Side-chain swaps in a nanobody against an AraC family regulator

The target is an AraC family transcriptional regulator from Bacillota, possibly a single domain of it: MQKCDLLYLNLSFIEQHYSEDISIEDISSFCGLNRSYFSKVFRDTMGESPQGFLLHYRMARAAQLLTESRLPISTISTMVSYPNQLHFSRAFKNVYGISPRDYRAKHLAL

The starting binder was a 112-residue nanobody: EVQLVESGGGLVQAGGSLRLSCVASGITFPPPFMAWYRQPPGNERDWVATITTTSTRYADSVKGRFTVSRDNAKNTLYLQMNSLEPEDTATYYCWDFFHNIWGQGTLVTVSS

This is the structural model for those sequences.
């Protein structure tokens, strides 16, 4: 119950705010915990740091938008809180192994 | 719709091995973050292993004995469990963090 409640609360917050410039302090405050304790409990229950989780969540939303829409890559970048498209492309490539443009070319569902 | 289906559980003697599978359907891209959890009888669901595109991590109780891997072409997550102990008896669940969905679970029973 308690581990599931923490997972649920964190996912709800991230789902609602991933497009904003949020910090780990914002997520931990939503759960009523200090940052250090939050990060430890998060890692012990999720197997990933809060920073890594947020990064992967944003890149997964970007991948979804790349495959399911024709939105410009610059628009998708902004929608996942990466105002610098070059920084976005590097982060996306680090997570998915190819650029956002190449990912779309390979996976666009129409 | 996105669905996860675990399989490969069963009864095994201590010291034995099993490989669990979790097949994802209805996805349009490989999830970059998936995990295995387990729920021992009468207990809370505990984290077992996490795989991302760049890393794997394991709970201390299974490190060195369990290996998580995946085949993105088949949309399948695996958990190779070696040197099984009776304390590993649990229902094992896979989890896709992006879609926030769980499979139905597969029961692993380790007899002494």
């Amino acid at each position: 119950m308690q581990k599931c409640d923490l997972l649920y609360l964190n996912l709800s917050f991230i789902e609602q705010h991933y497009s904003e410039d949020i910090s780990i302090e914002d997520i931990s405050s939503f759960c009523g915990l200090n940052r250090s304790y939050f990060s430890k409990v998060f890692r012990d229950t999720m197997g990933e740091s809060p920073q890594g989780f947020l990064l992967h969540y944003r890149m997964a939303r970007a991948a979804q938008l790349l495959t399911e829409s024709r939105l410009p890559i610059s628009t998708i970048s902004t929608m996942v809180s990466y105002p610098n498209q070059l920084h976005f492309s590097r982060a996306f490539k680090n997570v998915y192994g190819i650029s956002p443009r190449d990912y779309r070319a390979k996976h666009l569902a129409l | 719709e996105v669905q996860l289906v675990e399989s490969g559980g069963g009864l095994v003697q201590a010291g034995g091995s099993l490989r669990l599978s979790c097949v994802a359907s209805g996805i349009t891209f490989p999830p970059p973050f998936m995990a295995w959890y387990r729920q021992p009888p009468g207990n809370e669901r505990d984290w077992v292993a996490t795989i991302t595109t760049t890393s794997t991590r394991y709970a201390d109780s299974v490190k060195g004995r369990f290996t998580v891997s995946r085949d993105n072409a088949k949309n399948t997550l695996y958990l190779q469990m070696n040197s099984l102990e009776p304390e590993d008896t649990a229902t094992y669940y896979c989890w896709d963090f992006f879609h926030n969905i769980w499979g139905q679970g597969t029961l692993v029973t380790v007899s002494s």

The target site was mostly helical, taking in Leu7, Leu11, Arg43 to Glu48, Phe53 to Gln64 and Asn94 to Tyr96. Numbering is sequential along each chain, not an antibody scheme. Swapped residues are always the binder's, and the residues they touch are the target's. All structures and outcomes here were computed, not measured.

Round 1 applied p.Phe97Asp + p.Phe98Met in CDR3 of the starting design, the first baseline. Phe97 had rested on the target's Phe53, His56 and Tyr57, and Phe98 on Tyr57, Ala60, Arg61 and Gln64. Predicted affinity was lower. Asp97 kept only Phe53, and Met98 lost Tyr57 despite adding a backbone hydrogen bond to Arg61. A small charged group probably suited this aromatic patch poorly.

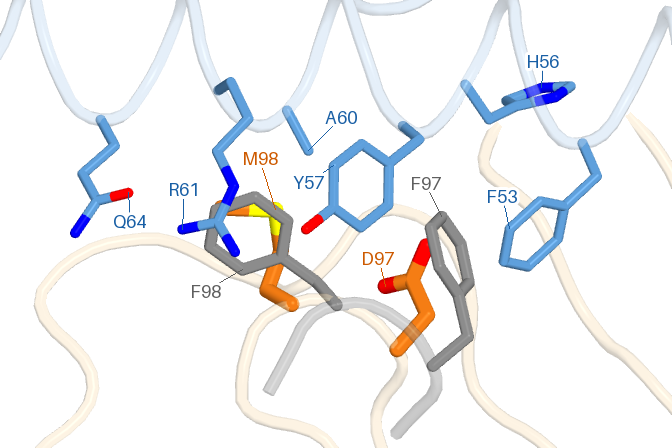
Binder swaps p.Phe97Asp + p.Phe98Met, with old side chains gray, new ones orange, and target residues including Phe53, Tyr57 and Arg61 blue. Each close-up shows one of several predicted models, with close polar atoms joined by dashes; only those that persist from model to model count as bonds in the text.

Round 2 changed the same two rings with p.Phe97Asn + p.Phe98Asn, and scored below the baseline. Asn97 touched only Phe53 and Asn98 only Ala60. Neutral amides also fell short, suggesting that lost ring surface mattered beyond any charge.

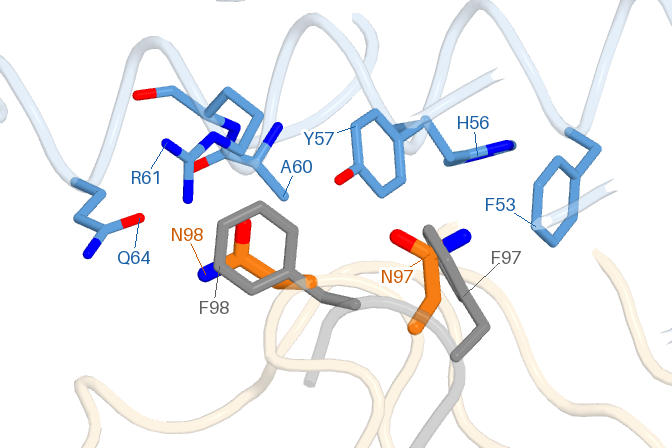
Binder swaps p.Phe97Asn + p.Phe98Asn near target Phe53, Tyr57 and Ala60.

Round 3 tried p.Phe29Tyr + p.Arg57Ile. Phe29 in CDR1 had lain against Ala60 and Gln64, while Arg57 in CDR2 hydrogen-bonded to the Gly47 backbone, close to the like-charged Arg43. The pair was predicted to diminish binding sharply. Tyr29 lost Ala60, and Ile57 still touched Gly47 but had no side-chain donor for the bond. Either loss could have outweighed the relief from repulsion.

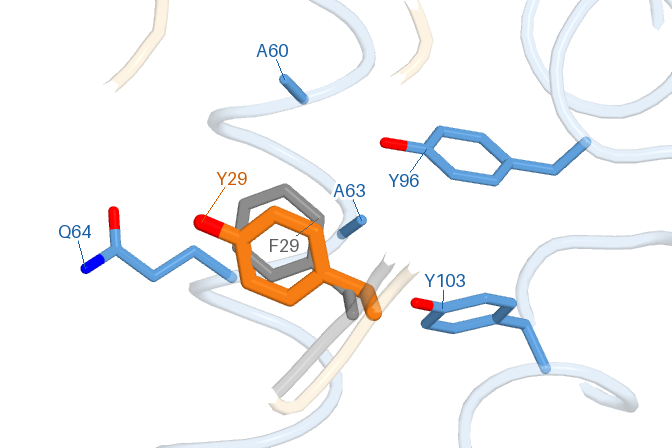
Binder swap p.Phe29Tyr near target Ala60 and Gln64.

Round 4 combined p.Thr53Ile + p.Arg57Pro in CDR2. Thr53 had touched Val95 and hydrogen-bonded to its backbone, as Arg57 did with Gly47. This was expected to hurt. Ile53 reached both Val95 and Tyr96 and Pro57 stayed on Gly47, but both hydrogen bonds disappeared, and the extra nonpolar contact apparently did not compensate.

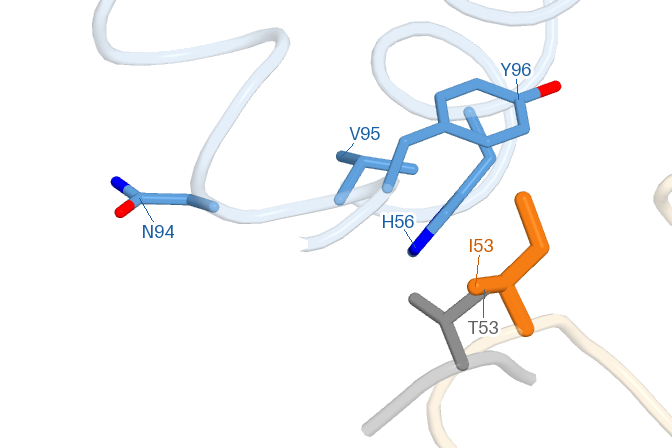
Binder swap p.Thr53Ile near target Val95 and Tyr96.

In round 5, p.Thr50Val + p.Phe98Asn replaced a CDR2 threonine bonded to the Met46 backbone and the ring lying over Tyr57 to Gln64. By the model, the variant was far less likely to bind. It could not be placed reliably, so its contacts are unknown. Valine has threonine's shape without the hydroxyl, so a missing hydrogen bond may have compounded the missing ring.

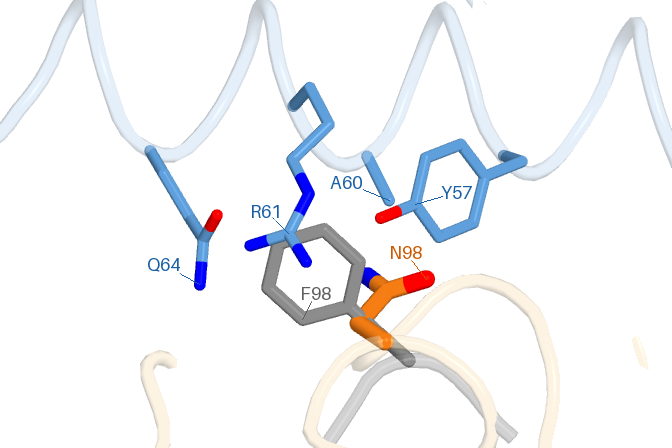
Binder swap p.Phe98Asn with target Tyr57, Ala60, Arg61 and Gln64.

Round 6 paired p.Thr54Tyr + p.Arg57Pro. Thr54 in CDR2 had only grazed Asn94, whereas Arg57 held Gly47. The design scored far below the baseline, with no dependable binding geometry. A bulky tyrosine or a backbone-restricting proline might have disturbed the loop, but there were no contacts to confirm it.

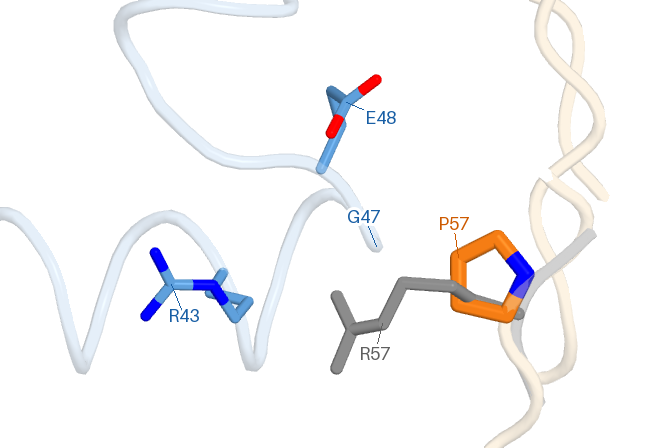
Binder swap p.Arg57Pro, laid onto the earlier design's pose, near target Arg43, Gly47 and Glu48.

Round 7 brought p.Pro30Glu + p.Phe97Leu. Pro30 in CDR1 had brushed Tyr96 and Tyr103, and Phe97 covered Phe53, His56 and Tyr57. Predicted affinity was about unchanged, and the baseline stayed. Leu97 kept only Phe53, while Glu30 made backbone hydrogen bonds with both tyrosines, so a gain may have offset a loss.

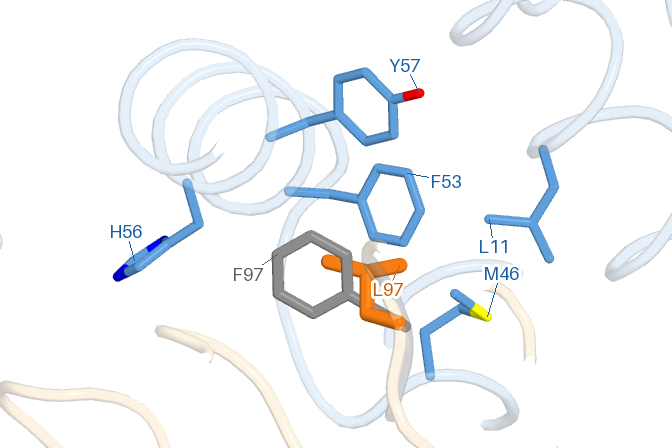
Binder swap p.Phe97Leu near target Phe53, His56 and Tyr57.

Round 8 shrank two CDR1 residues with p.Phe29Ser + p.Pro32Ala. Phe29 had met Ala60 and Gln64, and Pro32 His56 and Ala60. The result scored level with the baseline and was not kept. Ser29 only skimmed Tyr103, but Ala32 found Tyr96 and the binder's Phe33 picked up His56, perhaps making up the difference.

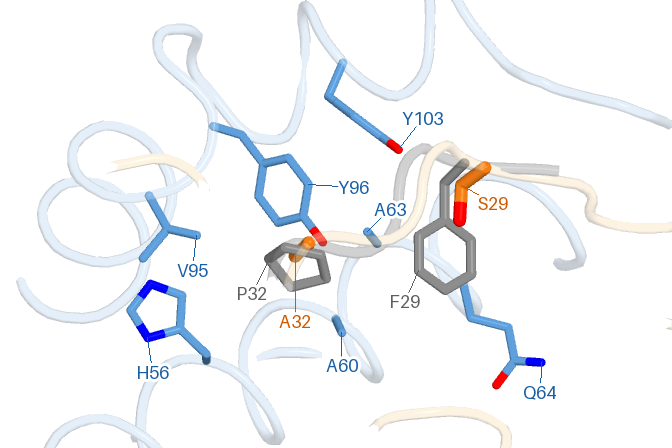
Binder swaps p.Phe29Ser + p.Pro32Ala near target His56, Ala60, Gln64 and Tyr96.

Round 9 used p.Phe29Ser + p.Thr56Pro, changing the ring on Ala60 and Gln64 and a CDR2 residue with no steady partner. Predicted affinity dropped. Ser29 hydrogen-bonded to Tyr103, Pro56 found no lasting contact, and a salt bridge from the binder's framework Asp46 to the target's Lys3 vanished. Since serine had been tolerated in round 8, proline may have unsettled CDR2.

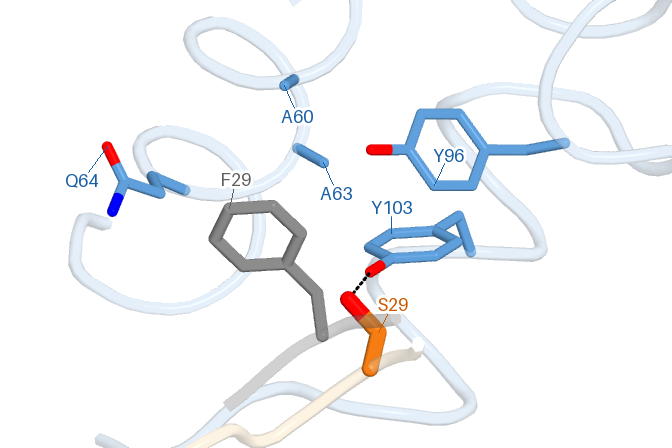
Binder swap p.Phe29Ser near target Ala60, Gln64 and Tyr103.

Round 10 was p.Thr52Ser + p.Phe98Met. Thr52 in CDR2 had leaned on His56, and Phe98 on Tyr57, Ala60, Arg61 and Gln64. The swaps were expected to hurt binding. Ser52 retained His56, but Met98 held just Ala60 and Arg61. As in round 1 it missed Tyr57, suggesting that a flexible chain stood in poorly for a flat ring.

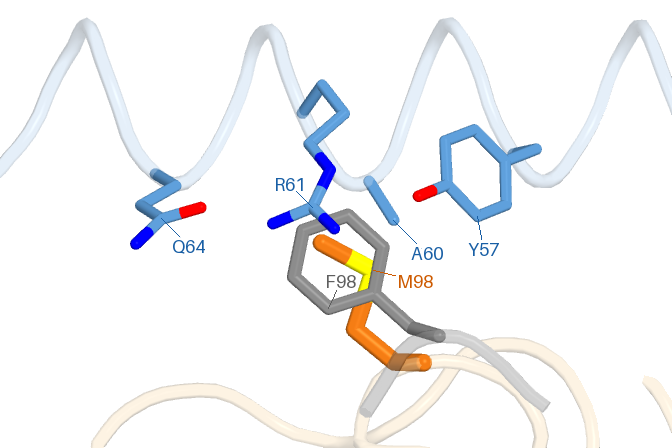
Binder swap p.Phe98Met with target Tyr57, Ala60, Arg61 and Gln64.

Round 11 introduced p.Phe29Val + p.Phe33Leu in CDR1, where the rings had touched Ala60 and Gln64, and Glu48 and Phe53, respectively. This was predicted to boost binding and became the baseline. Val29 added Ala63 to the old partners, and Leu33 kept both of its own. The binder's Pro30 now lay on Tyr96 with a backbone hydrogen bond, and its Trp95 reached Phe53. Smaller nonpolar side chains may have let the loop settle closer, though neither swap was tested alone.

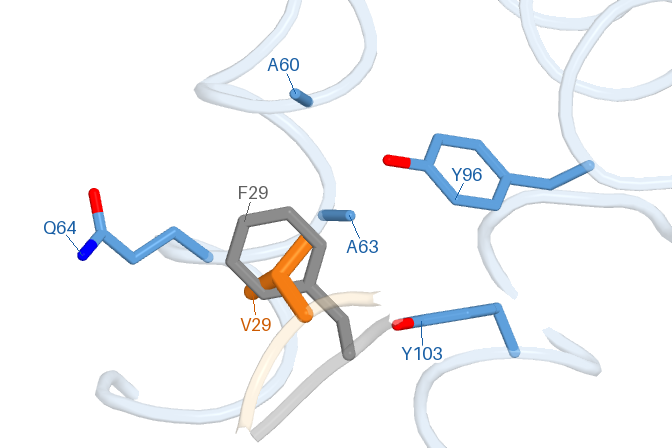
Binder swap p.Phe29Val near target Ala60, Ala63, Gln64 and Tyr96.

Round 12 added p.Pro30Lys + p.Thr50Asn to that design. Pro30 had sat on Tyr96, and Thr50 had bonded to the Met46 backbone and touched Gly47. By the model, binding was about equally likely, so neither was kept. Lys30 preserved the backbone bond but not the packing, while Asn50 bonded to the backbones of both Met46 and Gly47. A neutral hydrogen-bond donor seemed adequate at position 50.

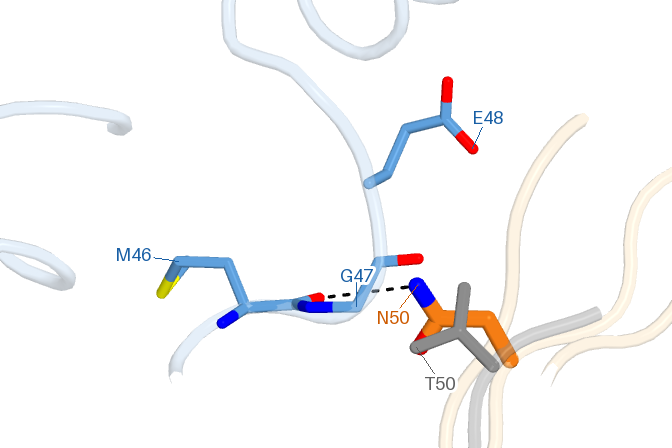
Binder swap p.Thr50Asn near target Met46, Gly47 and Glu48.

Round 13 tested p.Thr50Asp + p.Phe97Leu, replacing the hydroxyl bonded to Met46 and the ring on Phe53, His56 and Tyr57. Predicted affinity was much lower, and no trustworthy complex emerged. Unlike threonine or asparagine, charged aspartate cannot donate to a backbone carbonyl, and Glu48 nearby might repel it. Leu97 may have contributed too.

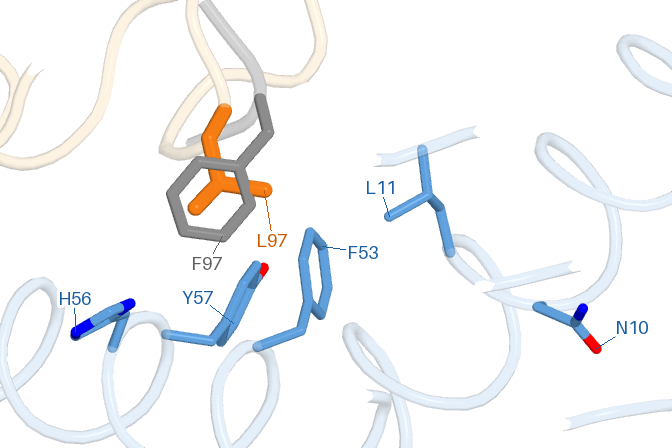
Binder swap p.Phe97Leu near target Leu11, Phe53, His56 and Tyr57.

Round 14 made p.Leu33Val + p.Phe97Pro. Leu33 had touched Glu48 and Phe53, with Phe97 on the same aromatic patch as before. It scored below the baseline. Val33 traded its partners for His56, Pro97 met Leu11, Met46 and Phe53 but not Tyr57, and the binder's Pro30 left Tyr96. Both replacements were probably too short to preserve the fit.

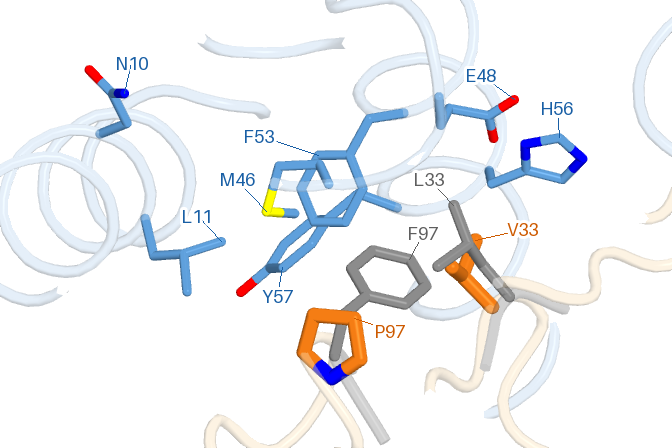
Binder swaps p.Leu33Val + p.Phe97Pro near target Leu11, Met46, Glu48 and Phe53.

For round 15, p.Thr54Ser + p.Phe97Leu altered the light touch on Asn94 and the ring on Phe53, His56 and Tyr57. The pair was predicted to diminish binding. Ser54 had no stable partner, and Leu97 lay on Met46 and Phe53, short of His56 and Tyr57. Leucine's smaller reach was the likelier cause, which would fit Glu30 having compensated in round 7.

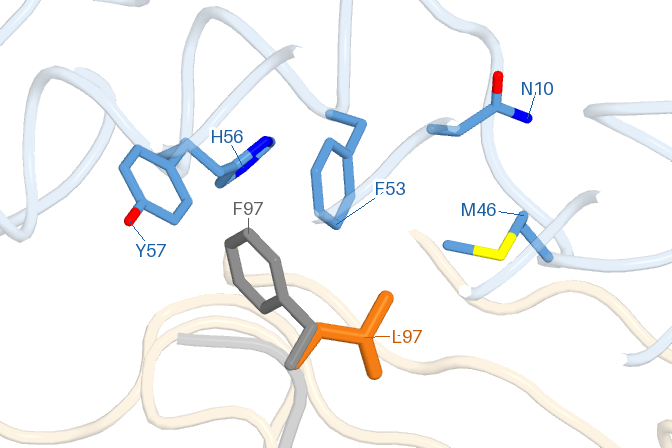
Binder swap p.Phe97Leu near target Met46, Phe53, His56 and Tyr57.

Round 16 applied p.Val29Ser + p.Pro32Ala. Val29 had covered Ala60, Ala63 and Gln64, and Pro32 His56, Ala60 and Val95. The variant was less likely to bind, by the model. Ser29 only grazed Tyr103, Ala32 kept just His56, and the binder's Pro30 lost Tyr96. The same residues had broken even in round 8, but this baseline presumably had a better CDR1 fit to lose.

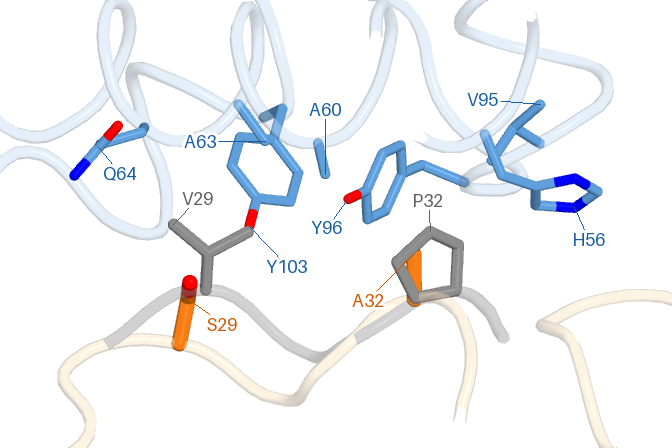
Binder swaps p.Val29Ser + p.Pro32Ala near target His56, Ala60, Ala63 and Gln64.

Round 17 tried p.Thr54Gln + p.Phe98Tyr. Thr54 had brushed Asn94, and Phe98 had lain on Tyr57, Ala60, Arg61 and Gln64. Predicted affinity was higher, and both swaps were kept. Tyr98 stayed on Tyr57, Ala60 and Arg61 and hydrogen-bonded to Gln64, while Gln54 lightly touched Leu55, His56, Asn94 and Val95. Keeping the ring while adding a polar bond plausibly helped, though the credit cannot be divided.

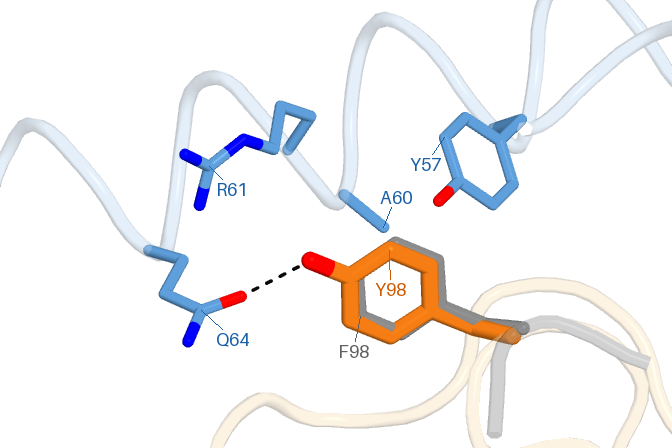
Binder swap p.Phe98Tyr with target Tyr57, Ala60, Arg61 and Gln64.

The best design carried p.Phe29Val + p.Phe33Leu + p.Thr54Gln + p.Phe98Tyr and scored far above the start, with a confidently modelled interface: EVQLVESGGGLVQAGGSLRLSCVASGITVPPPLMAWYRQPPGNERDWVATITTQSTRYADSVKGRFTVSRDNAKNTLYLQMNSLEPEDTATYYCWDFYHNIWGQGTLVTVSS

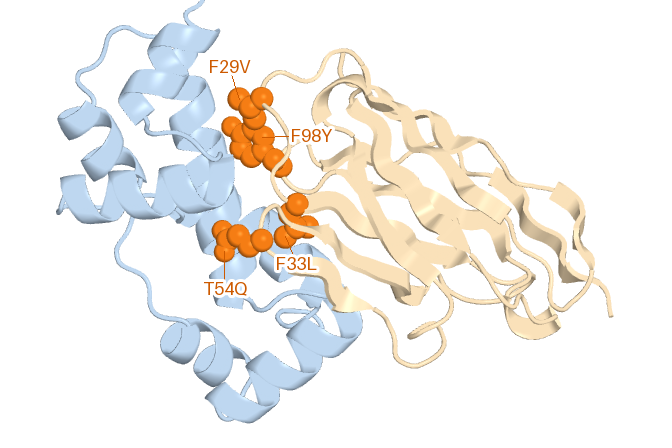
The whole final complex, with the target pale blue, the binder pale orange and side chains that differ from the start as orange spheres.

For this target, the predictions favored an aromatic CDR3. The binder's Phe97 ended up on the target's Leu11, Ile14, Phe53 and Tyr57, and its Tyr98 on Tyr57 to Gln64. The binder's Trp95 and framework Trp47, neither ever swapped, covered the surface around the target's Met46. In CDR1 they favored compact nonpolar residues: valine at 29 against the target's Ala60 and Ala63, leucine at 33 against its Phe53, and the prolines at 30 and 32 left in place. In CDR2 they favored neutral hydrogen-bond donors at 50 and 53 facing target backbone, arginine at 57 despite the target's nearby Arg43, and glutamine at 54.

Every swap came in a pair, so individual verdicts are inferences. With that caveat, the predictions argued against removing the rings at binder positions 97 and 98, and against tyrosine at 29 or 54, valine or aspartate at 50, and proline at 56 or 57.